Minibinder design against the flagellar protein FlgN

The binder covered a long, mostly helical surface of FlgN from an unclassified Candidatus Epulonipiscium, where hydrophobic side chains lay among lysines, glutamates and asparagines. The starting design, a 70-residue minibinder, met this surface mainly through its third helix. All structures and outcomes here were computed, and none was confirmed by experiment.

Target sequence: MAGIIFNLSDVLTDQIECYEGLYTLSTYKKTAIVNKDLDLLKEVTAREEEFLGRINILNQQRESILKDIALVSALDYKTITITTLVKKIGESKDISIKLLAQRDELHQVLDKVKAQNNQNKQLLAQSMEFVEYNLNAITSTQFEGMTPNYSKPKGFGNSYGGDDSISLFDFKQ

Starting binder: NLVEILSKFPALLKKVLKFIKAKAKAAKDDGGDDDDVDELEEVAVLFYALLFLGIWDYMLEEYYDDDDDD

Predicted structure:
Amino acid sequence: MAGIIFNLSDVLTDQIECYEGLYTLSTYKKTAIVNKDLDLLKEVTAREEEFLGRINILNQQRESILKDIALVSALDYKTITITTLVKKIGESKDISIKLLAQRDELHQVLDKVKAQNNQNKQLLAQSMEFVEYNLNAITSTQFEGMTPNYSKPKGFGNSYGGDDSISLFDFKQ
Amino acid sequence: NLVEILSKFPALLKKVLKFIKAKAKAAKDDGGDDDDVDELEEVAVLFYALLFLGIWDYMLEEYYDDDDDD
């Protein structure tokens, strides 16, 4: 019992550290979006993939530890939380106080990441018109609206069989 | 909110994926349109940036749903 609960605390420590790193990375994402720095944005995106992998591992560890705790504590593994665990083992114990503090710290870092991610969404949405314009300019022979039909036979769309209402094929109407 | 952003992503995602597939096939088949490579990279970078914004919204919503704030 006691050893596995300390393992839970270790996973929470690792989660807090990981999400603090993700927060820092999300501030670099903001900088890349604001400065239109594609090289930095590429680097940030590669790092986001690494963080996603680490977070998934930590989630699996936390879930496995909580299931083992639920089994030995006669708690339901589908509903066990930090709150139900500390009520079961005694809220005044040092480890219970630490677990609640770690839960609160994790919530605080998650709030920071969520707020920064929301800001980054707003910033990138402002750039979305440029993305659509560049996509249409690259792939459309109707950039000035004057491209004749005979450019169709070697047009981009002939090499792709599906039509999912993507604007590339709509200009041929 | 998340629903609003995600509703915008599916349409753009379909455009980007269809464009990437067509350019990859054209480059494989006959030497393609190499003059669009830089623009393809720009679109791909922006697509992945948008994708991860949505991934983090989903992942953070799941963890934010602890019982202490229910």

1. The variant with L2K, F9K, V43L and Y48W ranked higher than the start and became the running best. In a shifted pose, the binder's first helix joined the interface, with Lys2 meeting target Met128 and forming a salt bridge to Glu132. In helix 3, Leu43 reached target Asn134, while Trp48 covered target Thr45 as tyrosine had. Binder Lys9 made no steady contact. The broader footprint may explain the gain, though no replacement was tested alone.

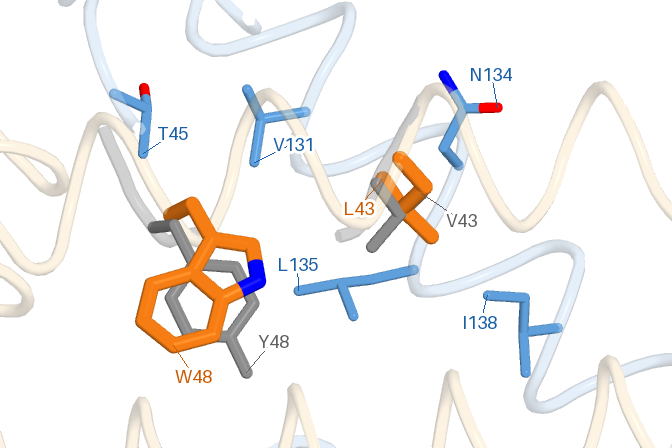
V43L and Y48W, with old side chains gray, new ones orange, and target residues including Thr45 and Asn134 blue. Only one of the repeated predictions is pictured each time, with dashes for its possible hydrogen bonds; the text counts only contacts that most of the models share.

2. With K2Y, V3L, L6A and K23E, the modelled interaction got weaker. The pose moved, and binder position 2 traded its salt bridge for hydrophobic contacts with target Leu135, Leu168 and Phe169. Binder Leu3 lost valine's hold on the target helix around Ala125, suggesting a poorer seat for helix 1. Binder positions 6 and 23 stayed outside the interface.

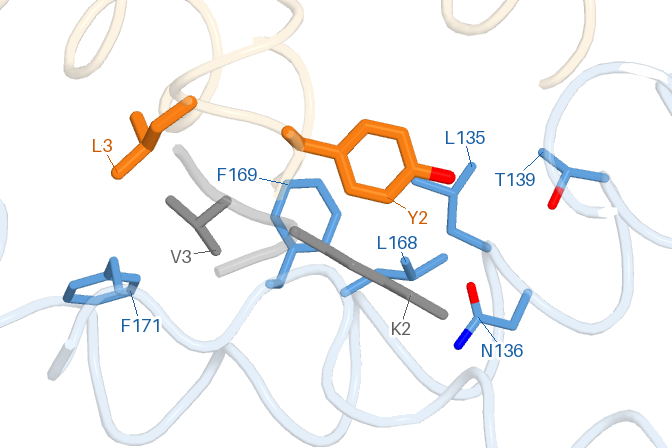
K2Y and V3L near target Leu135, Leu168 and Phe169, with the old binder laid onto the new pose.

3. K2Q, E4L and L40A were predicted to be very harmful. Neutral side chains in helix 1 removed the salt bridges to target Glu132 and Lys121, and in the altered pose binder Gln2 only grazed target Leu168. Binder position 40 had no steady partner before or after, so lost charge pairing was a plausible cause.

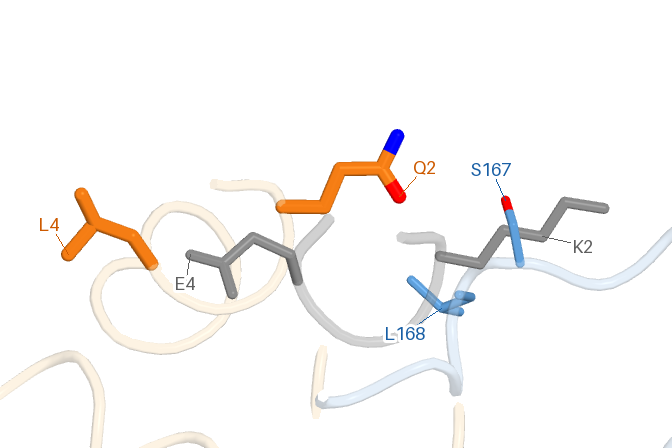
K2Q and E4L near target Ser167 and Leu168, with the old binder laid onto the new pose.

4. The combination of F19Y, L43F, F52M and D66L ranked far lower. As the binder shifted, its Phe43 found target Met128, Val131, Glu132 and Leu135, but the other replacements gave up contacts. Tyr19 in helix 2 left target Ile138 and Gln142, flexible Met52 missed the target Leu52 that phenylalanine had reached, and Leu66 left target Ile82 and Arg103.

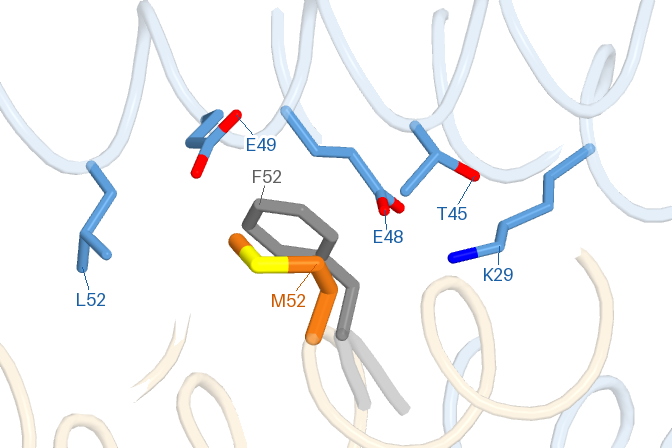
F52M with target Thr45, Glu48, Glu49 and Leu52.

5. D36E, E39L and W56Q, all in helix 3, were expected to enhance affinity and were carried forward. The pose changed, with Leu39 settling against target Val131, Asn134 and Leu135, where glutamate had made no steady contact, and Glu36 brushing the target nearby. Gln56 covered less hydrophobic surface than tryptophan, but kept the hydrogen bond to target Glu48 and added one to Asn117. Both a nonpolar match at binder position 39 and a polar match at 56 could have contributed.

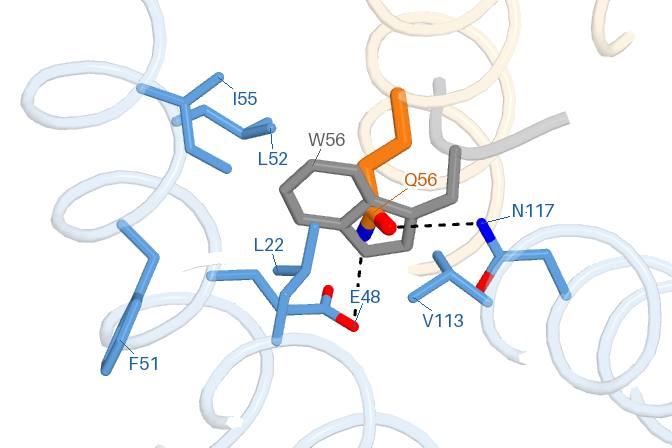
W56Q with target Leu22, Glu48, Leu52 and Asn117.

6. The variant carrying V3L, Q56L, Y64R and D65E ranked lower. Binder Leu56 touched target Leu22, Val113 and Asn117 but could not make glutamine's hydrogen bonds. Binder Arg64 formed a salt bridge to target Asp111, tyrosine's hydrogen-bond partner, while losing His107 and Leu110. Binder Leu3 kept only target Ala125, and position 65 remained free. The new charge pair apparently did not offset these losses.

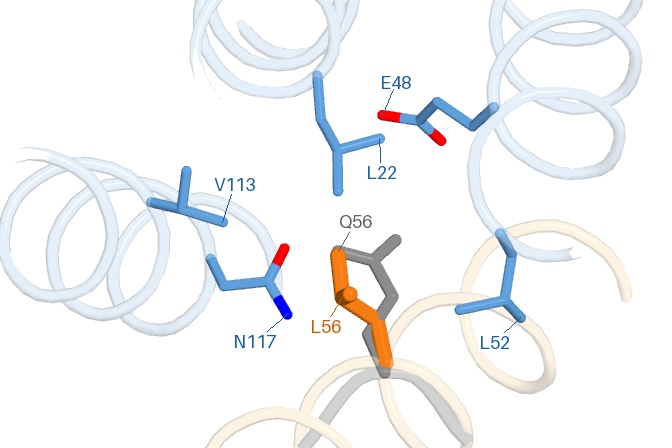
Q56L with target Leu22, Glu48, Val113 and Asn117.

7. K21E, F47K and D69L made the modelled interaction much weaker, and the binder could not be placed reliably. Of the original residues, only Phe47 in helix 3 had a steady partner, target Met128. Putting a charge against that hydrophobic side chain was a likely cost, though there were no dependable new contacts to confirm it.

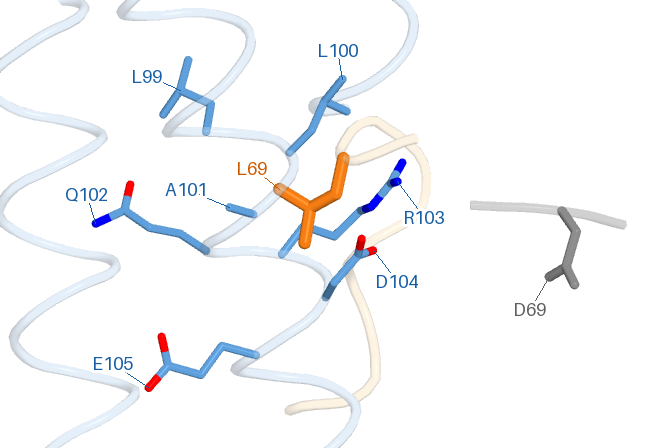
D69L near target Gln102, Arg103 and Asp104, with the variant laid onto the earlier pose.

8. L53Y, D66N and D67M were predicted to be helpful and entered the running best. Midway along helix 3, Tyr53 kept leucine's contacts with target Lys29, Asn117 and Lys121 and added a hydrogen bond to Lys29. A ring with a polar tip may suit such lysines, whose charges sit on nonpolar stems. In the binder's tail, Met67 rested against target Arg103 and His107, replacing aspartate's faint contacts, so it may share the credit. Binder Asn66 merely skimmed target Thr81.

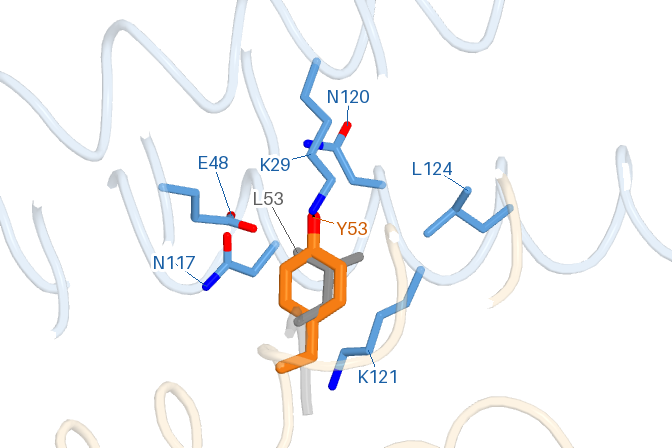
L53Y with target Lys29, Asn117 and Lys121.

9. V45I, F47K and Y53T were expected to reduce affinity sharply. Binder Thr53 still hydrogen-bonded to target Lys29 but no longer lay against it as the ring had. Binder Ile45 lost target Leu41, and Lys47 stayed beside target Met128 while exchanging Leu168 for Ser165. Helix 1 also lost its salt bridge to target Lys121. Keeping the hydrogen bond at binder position 53 was not enough in this combination.

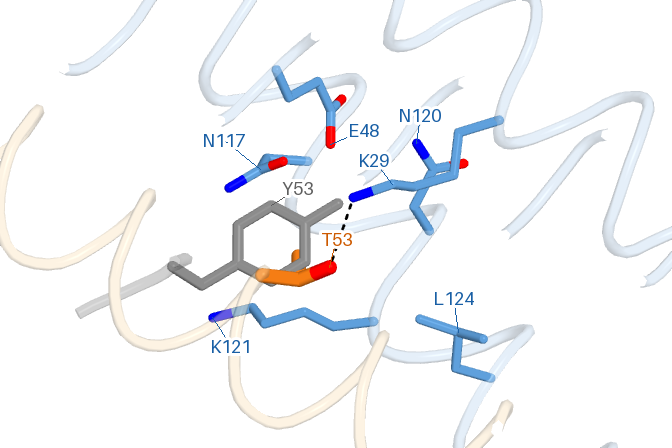
Y53T with target Lys29, Asn117 and Lys121.

10. With L40K, L50M and D69L, the design ranked far lower and had no trustworthy placement. In helix 3, Leu40 had covered target Leu135, and Leu50 had met target Leu124 and Met128. A charge and a more flexible chain may have fitted this hydrophobic stretch poorly. Asp69 in the binder's tail had only brushed target Arg103.

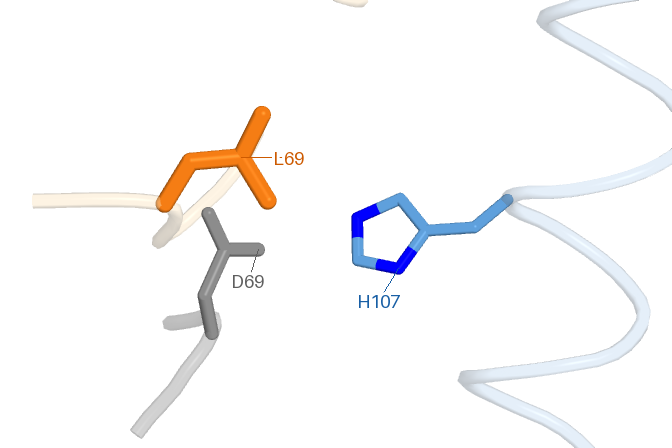
D69L near target His107, with the variant laid onto the earlier pose.

11. V3Q, F19Y, A49L and F52P were predicted to be strongly harmful, leaving the pose uncertain. Proline probably disrupted helix 3 where Phe52 had met target Thr45, Glu49 and Leu52. Leucine may also have crowded the space that binder Ala49 occupied by target Leu41 and Leu124. Binder Val3 and Phe19 had been interface residues too, so the cause could not be singled out.

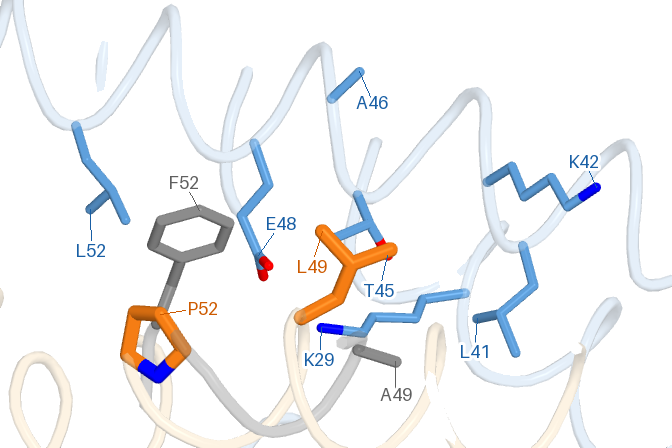
A49L and F52P near target Lys29, Leu41, Thr45 and Leu52, with the variant laid onto the earlier pose.

12. After D33N, L50V and D70Q, the modelled interaction got far weaker, and no reliable complex emerged. Both binder aspartates had been loop residues with only glancing contacts. Suspicion therefore fell on binder position 50, where valine, shorter and less suited to a helix, may have failed to reach target Leu124 and Met128.

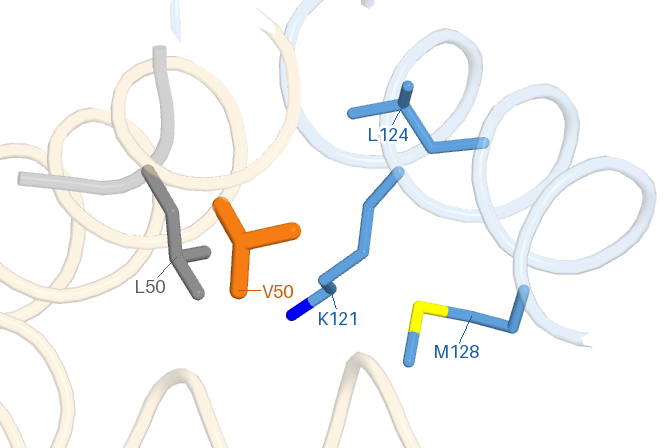
L50V with target Lys121, Leu124 and Met128.

13. The replacements L39F, Y64F and D70Q together ranked much lower, without a dependable pose. Binder Phe64 lacked the hydroxyl that had hydrogen-bonded to target Asp111, and Phe39 may have been too bulky for leucine's place beside target Val131 and Leu135. Binder Asp70 had made only light contact with target Thr83, although D70Q also appeared in variant 12 and could not be cleared.

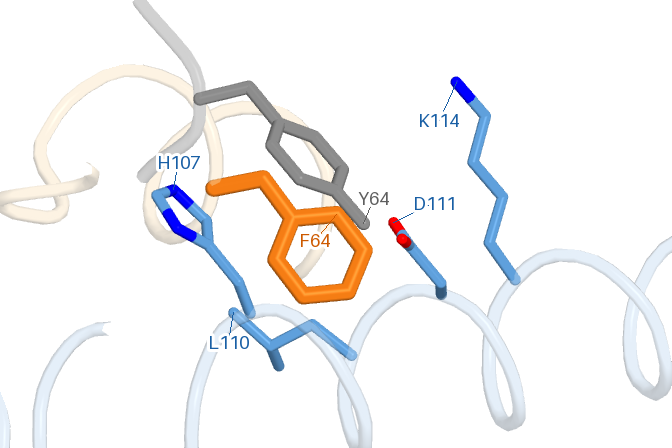
Y64F near target His107, Leu110 and Asp111, with the variant laid onto the earlier pose.

14. A large reduction in affinity was predicted for D35M, E42Y, V45Y and Y53N. The binder shifted, and its Asn53 held only a hydrogen bond to the backbone of target Asn117, losing the ring's contacts. Binder Tyr42 could not keep glutamate's salt bridge to target Lys36. Binder Tyr45 retained valine's partners and Met35 gained firmer contact with target Ile138, evidently without compensating.

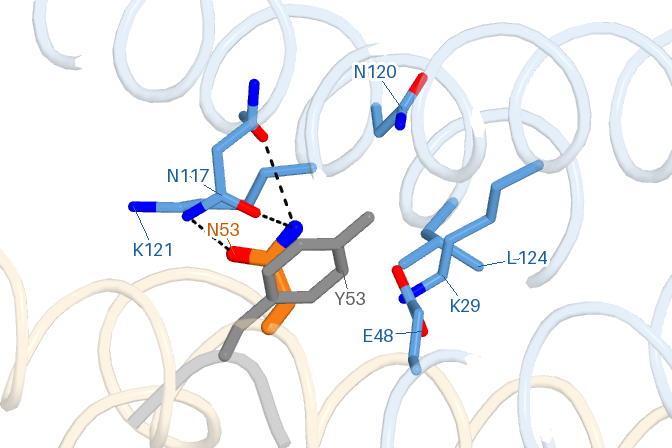
Y53N with target Lys29, Asn117 and Lys121.

15. The variant with K2V, V3W, F47W and Y53H ranked far lower. In helix 1, position 2 lost target Phe169 and position 3 lost target Lys121 and Ala125. Binder Trp47 kept target Met128 but not Leu168. Binder His53 stayed against target Asn117 and Lys121 but no longer reached Lys29, perhaps because histidine is shorter than tyrosine.

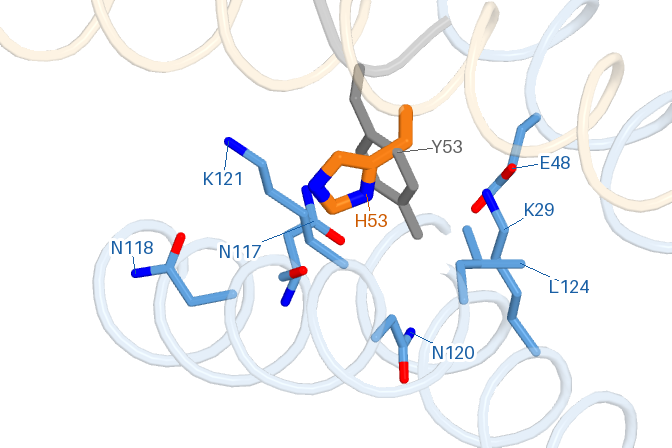
Y53H with target Lys29, Asn117 and Lys121.

The overall best was variant 8, which also carried the replacements of variants 1 and 5 and ranked far higher than the start.

Final binder: NKVEILSKKPALLKKVLKFIKAKAKAAKDDGGDDDEVDLLEELAVLFWALLFYGIQDYMLEEYYDNMDDD

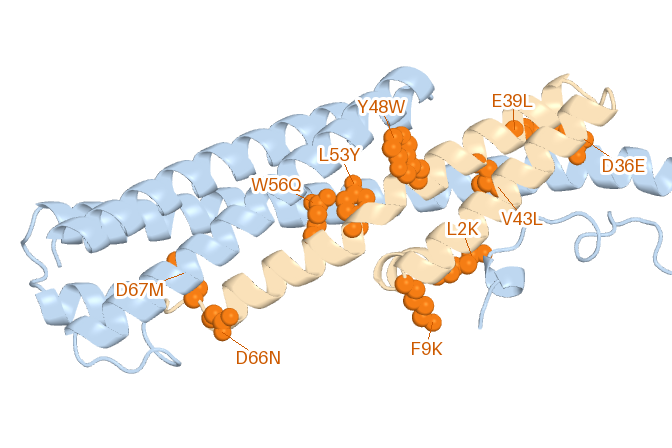
The final complex, with the target pale blue, the binder pale orange, and side chains that differ from the start as orange spheres.

The predictions favored a long third helix matched to the target's alternating nonpolar and polar patches, though each preference is an inference from grouped replacements. Leucines at binder positions 39, 40, 43, 46 and 50, along with Phe47, covered the target from Leu124 to Leu135. Binder Val45, small Ala49 and aromatic Trp48 and Phe52 lined the target helix from Leu38 to Leu52.

At polar sites, the predictions favored hydrogen-bonding side chains: binder Tyr53 for target Lys29, Gln56 for target Glu48 and Asn117, and Tyr64 for target Asp111. Acidic residues supported these, with binder Glu42 pairing with target Lys36, and binder Glu4 and Asp57 with target Lys121. The predictions went against variants that put lysine on the hydrophobic face, replaced binder Leu50, shortened Tyr53, removed these polar pairings, loosened helix 1 or placed proline within helix 3.